Editing a minibinder against a Paludibacter DUF4974 protein

The target was a DUF4974 domain-containing protein from Paludibacter, or possibly one domain of it.

Target sequence: MNYRKWTLTFFFITTFTVAQSQNIGKTKLEWNYNGTLDNVLKAIGDDYNIHFVYDSLQLQNINVTYYAFEENTLSRLFDEWKNQWNLFSYVEKDRTVLITNKPLTHNERKERITELTKK

Starting binder: MEELVRLIFESGLSDEEQKAIGRELVEEFERQIANSKDPEERQKIAEALNEFLDLWNEVKREQRQQ

A model of the two together, with the target as the first chain:
Amino acid sequence: MNYRKWTLTFFFITTFTVAQSQNIGKTKLEWNYNGTLDNVLKAIGDDYNIHFVYDSLQLQNINVTYYAFEENTLSRLFDEWKNQWNLFSYVEKDRTVLITNKPLTHNERKERITELTKK
Amino acid sequence: MEELVRLIFESGLSDEEQKAIGRELVEEFERQIANSKDPEERQKIAEALNEFLDLWNEVKREQRQQ
């Protein structure tokens, strides 16, 4: 009969995990961003000192608009990209966000970042 | 359109009040696009909206540097 206690425990664990991963995800977007997702990521990265790592070919033909007047956070944008375009956003160390077109393990994320940042 | 955007920021309004005006203007642009049956007219309205968004950022960045 501790059904409610288990539900609260699950809620707190889930909330805590999301909060720890969301330091970058809590970023509130104060500007208007409009264009290809590739260009929008560059603009957001410049404004908030975030290093986005991605394959630009995987973002082809995606156009987005985000208004300064709305309550946009990066976490809301990450969820939108996942739901609409199956893009997975991984917050990594050193203010880096890896964006991929499939789920990756921790080691795969490290390898992918190295691969995409090579010249 | 630049004069309109500058007036919003020169109005003495709070940040929240300026955002509320910006939101109302965007909603009007979107309403005009949704109600237009002419694709060429919709494109012109969309271009005007994009100009408004760019000017908003430009003018606000100028004021933060002052």

All structures and effects on binding described here came from computational prediction, not from laboratory measurement.

The first variant, Lys60→Leu/Arg61→His, was predicted to bind worse than the starting design. Both new side chains, on the binder's third helix, still lay against the target's Trp31, but the salt bridge from position 61 to target Asp47 was gone. Histidine is shorter than arginine and mostly uncharged, so that loss was a plausible cause, though the leucine may have contributed.

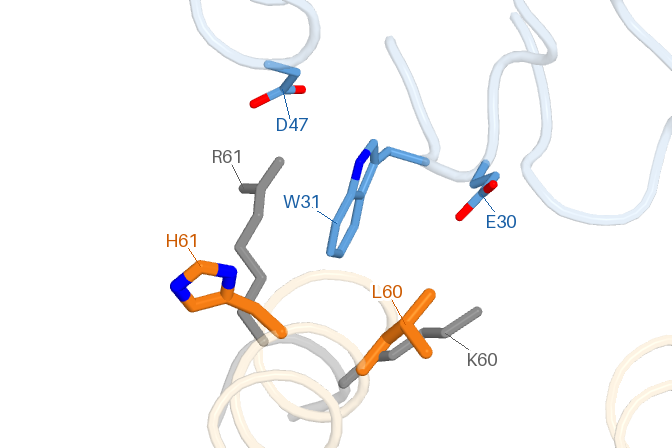
Arg61→His and Lys60→Leu near target Glu30, Trp31 and Asp47, with old side chains in gray, new ones in orange and target residues in blue. The close-ups each come from a single predicted structure, whose polar contacts are dashed; only those that persist from model to model count as bonds in the text.

Leu53→Phe, on the same helix, was predicted to bind far worse. The leucine had nestled against target Asn32 and Tyr67 while its backbone hydrogen-bonded to Asn32. With phenylalanine the binder could not be placed reliably, suggesting that this spot had no room for a rigid ring.

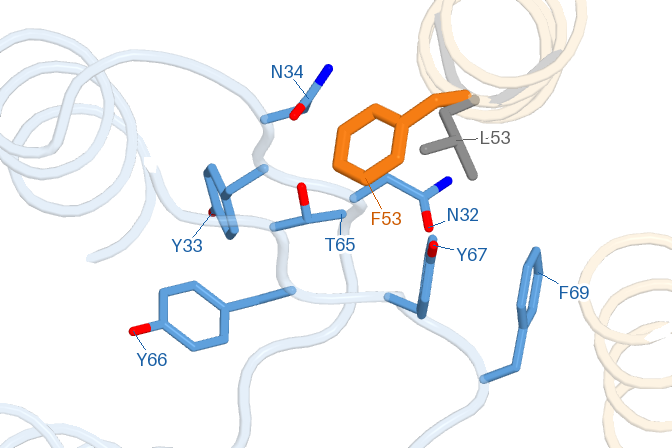
Leu53→Phe overlaid on the earlier pose, among target residues including Asn32, Tyr67 and Phe69.

Glu30→Arg/Arg61→Gly also gave much worse predicted binding. The binder's Glu30, on the second helix, had hydrogen-bonded to target Tyr67, and Arg61 had engaged Trp31 and Asp47. Reversing one charge and removing the other side chain left the binding mode uncertain, and either edit could have been responsible.

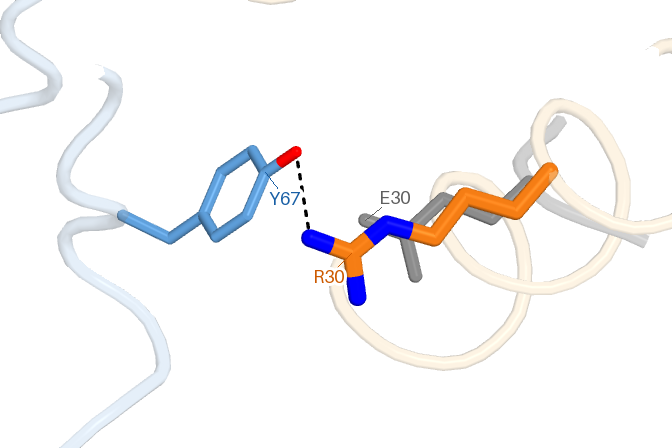
Glu30→Arg beside target Tyr67.

With Arg23→Met/Trp56→Tyr, the binder was predicted to bind worse. On the second helix, methionine kept contact with target Phe69 and reached Glu70, but lost the arginine's hydrogen bond to the Phe69 backbone. On the third, tyrosine met Ala68 as well as the Phe69 that tryptophan had touched. Binder Leu53 also gained contact with Phe69, and Lys60 a hydrogen bond to the backbone of target Glu30, yet these additions brought no net benefit.

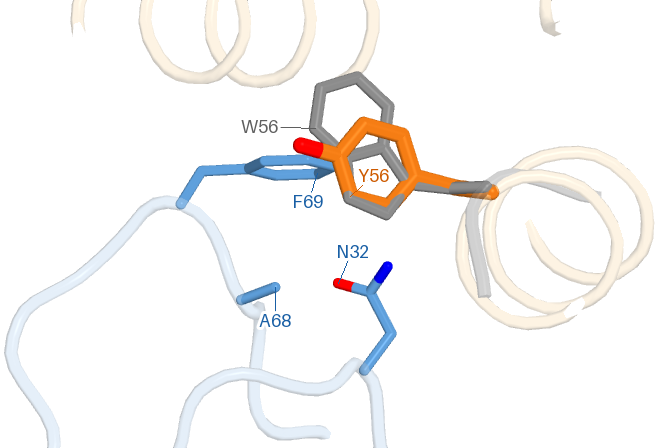
Trp56→Tyr near target Asn32, Ala68 and Phe69.

Phe52→Met/Leu53→Glu was predicted to bind far worse, and no dependable complex emerged. Binder Phe52 had only grazed target Phe69, whereas Leu53 had sat against Asn32 and Tyr67. The cost of burying a carboxylate there seemed the likelier explanation, although the edits were not separated.

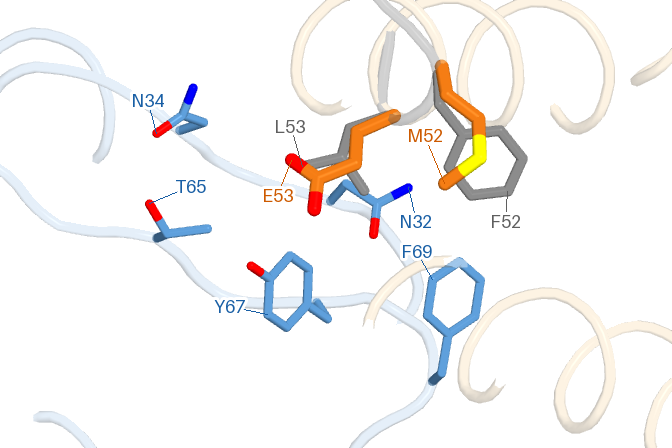
Leu53→Glu and Phe52→Met superimposed on the earlier pose, with target Asn32, Tyr67 and Phe69.

Predicted binding was worse for Arg23→Leu/Trp56→Tyr. Both original side chains had rested on target Phe69, and leucine could not supply the arginine's hydrogen bond. The modelled pose was too uncertain to show what the replacements touched.

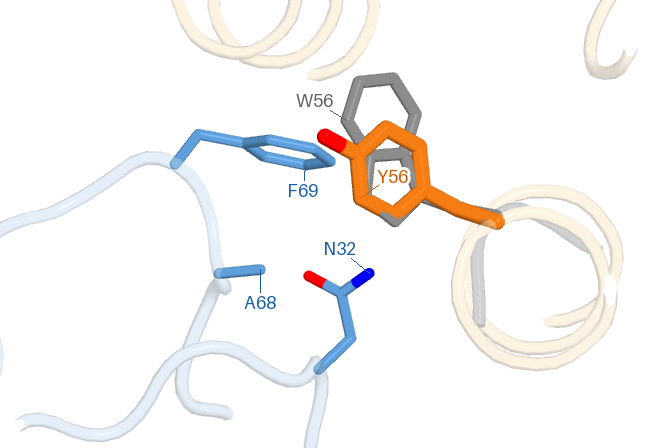
Trp56→Tyr with target Asn32, Ala68 and Phe69.

Lys19→Tyr/Leu53→Arg was predicted to bind much worse, again without a trustworthy pose. Lys19, on the binder's second helix, had merely brushed target Ala68 and Phe69, so suspicion fell mainly on position 53. A long, charged arginine probably suited the snug site at target Asn32 and Tyr67 no better than phenylalanine or glutamate had.

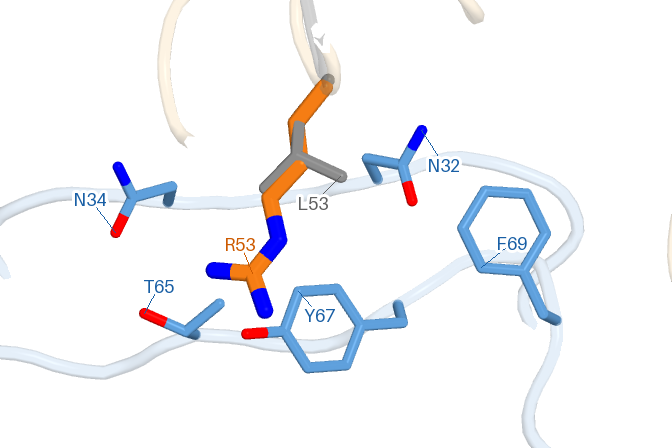
Leu53→Arg placed on the earlier pose, near target Asn32, Tyr67 and Phe69.

Glu58→Lys/Gln65→Ala was predicted to bind better and became the working design. Neither of these third-helix positions touched the target consistently, before or after, so the contacts did not explain the gain. An indirect effect on charge or helix stability was possible.

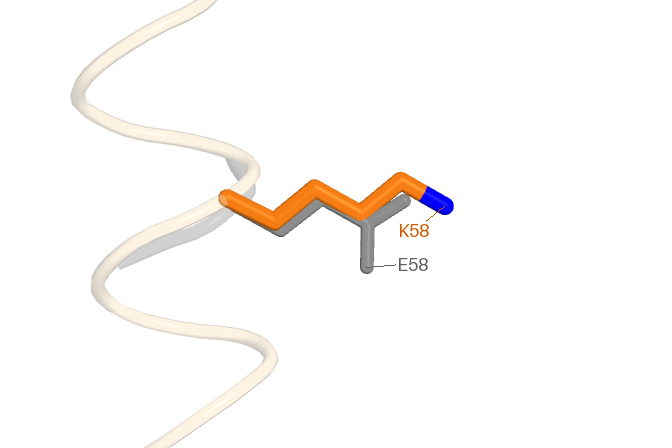
Glu58→Lys, with no target residue close enough to be drawn.

Against that working design, Trp56→Tyr/Glu62→Ala was predicted to bind worse. Here the tryptophan had only skimmed target Asn32, Ala68 and Phe69. Tyrosine settled against Ala68, and binder Lys60 gained a hydrogen bond to the backbone of target Glu30, while position 62 made no lasting contact either way. The contacts offered no clear reason, but tyrosine at 56 had now accompanied a decline with three different partners, hinting that the larger indole was preferred.

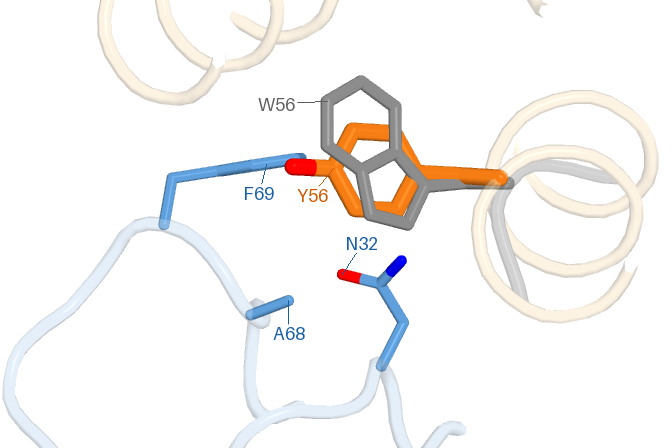
Trp56→Tyr alongside target Asn32, Ala68 and Phe69.

For Asn57→Ala/Arg64→Ile, predicted binding was far worse. On the binder's third helix, Asn57 had lain against target Trp31 and Asn32, hydrogen-bonding to both the backbone and the side chain of Asn32. Arg64 had flanked Trp31 and formed a salt bridge with the target's Glu30. Neither nonpolar replacement could provide those polar interactions, which may be why the binder found no well-defined position.

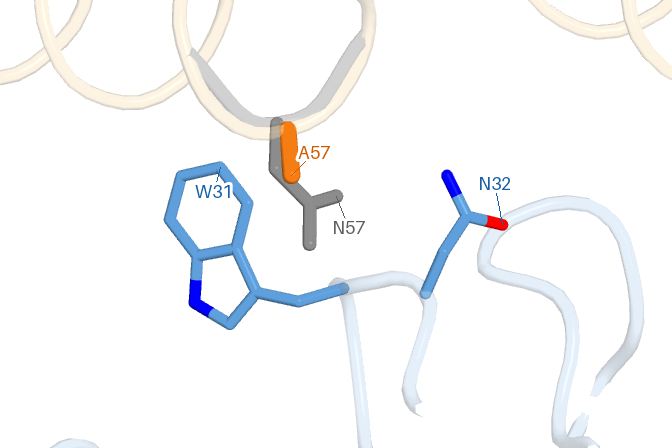
Asn57→Ala laid onto the earlier pose, beside target Trp31 and Asn32.

The variant Arg23→Tyr/Glu30→Lys was predicted to bind worse. Tyrosine stayed against target Phe69 and lysine against Tyr67, but the hydrogen bonds to those residues disappeared, and a new salt bridge from binder Lys19 to target Glu71 did not compensate. Together with the earlier arginine at binder position 30, this suggested that an acceptor for the Tyr67 hydroxyl served better than a positive charge, though neither edit was tested alone.

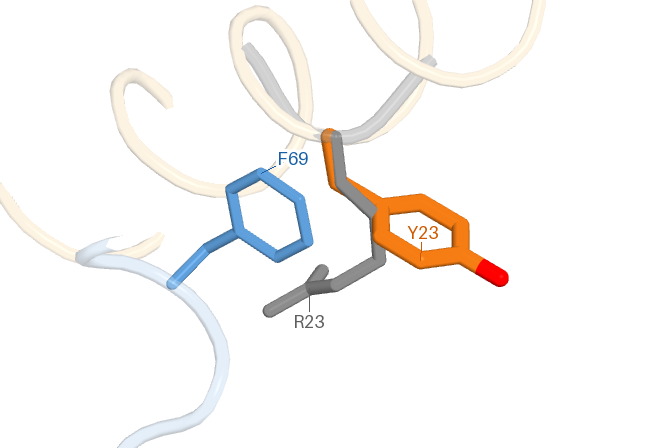
Arg23→Tyr next to target Phe69.

Phe52→Leu/Asn57→Leu was predicted to bind far worse and could not be positioned with confidence. Binder Phe52 had no persistent target contact in the working design, which pointed toward position 57. Leucine is close to asparagine in size but lacks the amide that had bonded to target Asn32, so filling the space was apparently not enough.

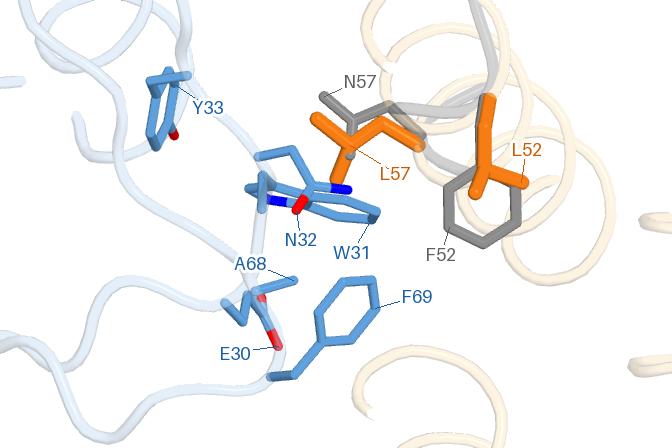
Asn57→Leu and Phe52→Leu overlaid on the earlier pose, with target Trp31, Asn32 and Phe69.

Asn50→Phe was predicted to bind better and was carried forward. On the binder's third helix, a hydrogen bond to Asn34, in a target strand, gave way to a ring lying against that same residue. A hydrogen bond that competes with water often contributes little, and covering the surface with a broad nonpolar group was probably worth more.

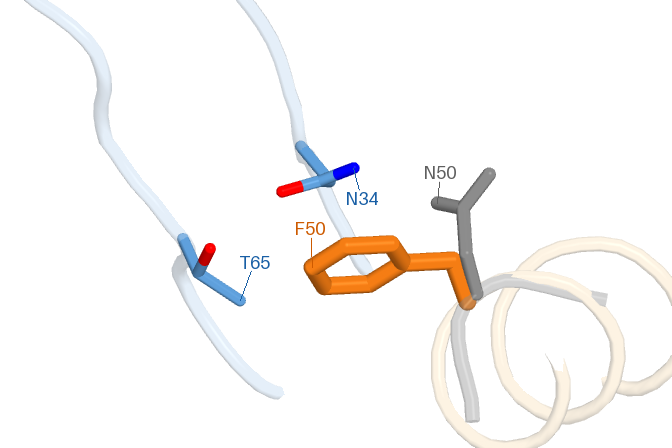
Asn50→Phe near target Asn34 and Thr65.

Phe52→Tyr/Asn57→Asp was predicted to bind worse than the new working design. Position 52 lost the contact it had by now made with target Phe69. Aspartate retained the asparagine's contacts with Trp31 and Asn32, hydrogen bonds included, but binder Arg23 lost its bond to the Phe69 backbone, and the Leu53 backbone its bond to Asn32. The binder gained links from Lys19 to target Glu71, Phe50 to Thr65 and Lys60 to the target's Glu30 backbone. The interface appeared to have shifted, perhaps to accommodate the new charge or hydroxyl.

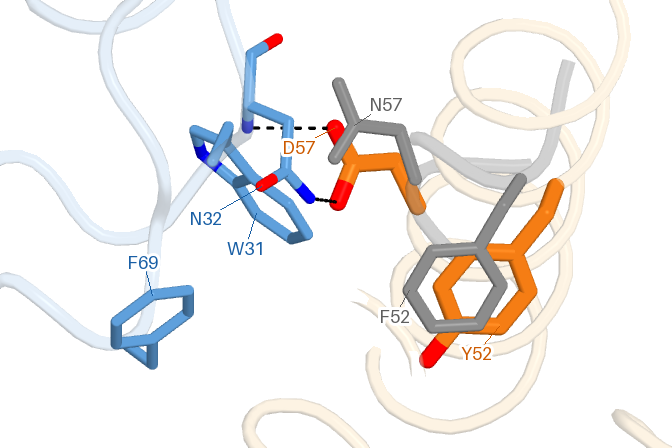
Asn57→Asp and Phe52→Tyr with target Trp31, Asn32 and Phe69.

With Leu7→Gly/Val26→Ala, predicted binding was better, and both edits entered the working design. Position 7, on the first helix, had no regular target contact in either form. Alanine at 26, on the second, still met target Tyr67 and Phe69, and binder Glu30 now lay against Tyr67 as well as hydrogen-bonding to it. The smaller side chain may have let the helix settle closer, but a contribution from the glycine could not be excluded.

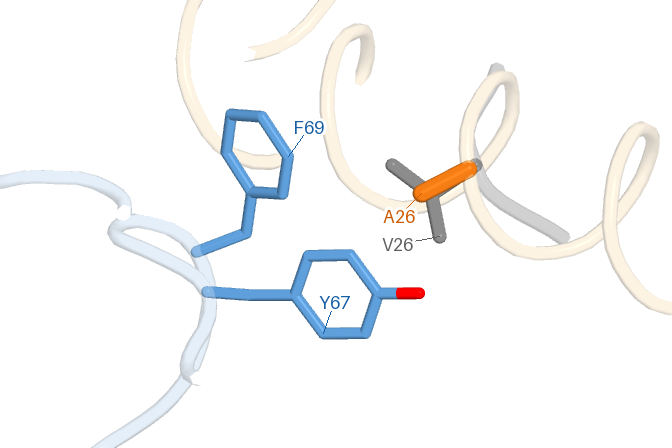
Val26→Ala facing target Tyr67 and Phe69.

Arg23→Ala left predicted binding about the same and was not kept. Alanine still touched target Phe69 without the hydrogen bond to its backbone, so that bond seemed dispensable in this design. The earlier declines involving position 23 may therefore have come from the accompanying edits or from the bulkier nonpolar replacements.

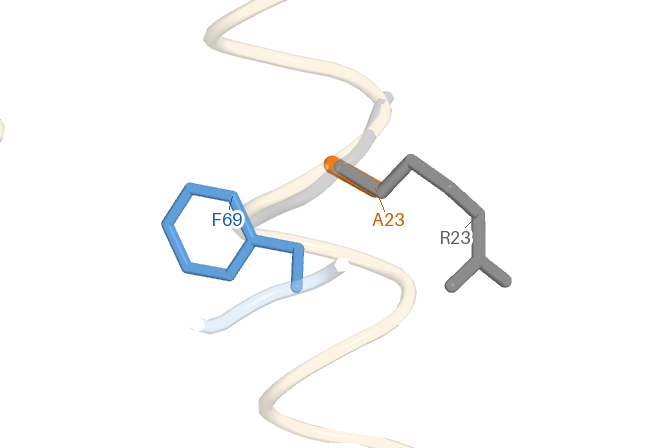
Arg23→Ala beside target Phe69.

The best design carried Leu7→Gly/Val26→Ala/Asn50→Phe/Glu58→Lys/Gln65→Ala. It was predicted to bind far better than the start, with a confidently modelled interface.

Final binder: MEELVRGIFESGLSDEEQKAIGRELAEEFERQIANSKDPEERQKIAEALFEFLDLWNKVKREQRAQ

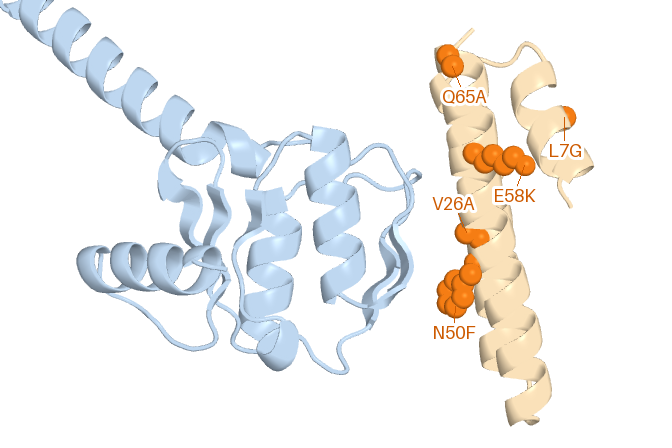
The whole final complex, with the target in pale blue, the binder in pale orange and side chains that differ from the start as orange spheres.

Overall, the predictions favored a binder whose second and third helices fitted closely against the target's loops at Trp31, Asn32, Tyr67 and Phe69. At the center, they favored leucine at binder position 53, where phenylalanine alone was very costly and variants with charged residues fared similarly. They also favored asparagine at 57 for hydrogen bonding to target Asn32: variants with nonpolar replacements did far worse, and the one with aspartate worse. Phenylalanine at 50, covering target Asn34, was the only gain traced to a single edit.

The remaining preferences rested mostly on paired edits and were less certain. Around target Tyr67 and Phe69, the predictions favored a small residue at binder position 26, glutamate rather than a basic residue at 30, phenylalanine at 52 and tryptophan rather than tyrosine at 56, while 23 tolerated arginine or alanine. Around target Trp31, they favored keeping long basic side chains at 60, 61 and 64, with the two arginines reaching the target's Asp47 and Glu30. They disfavored crowding or charging the center and removing those salt bridges, even where peripheral contacts remained.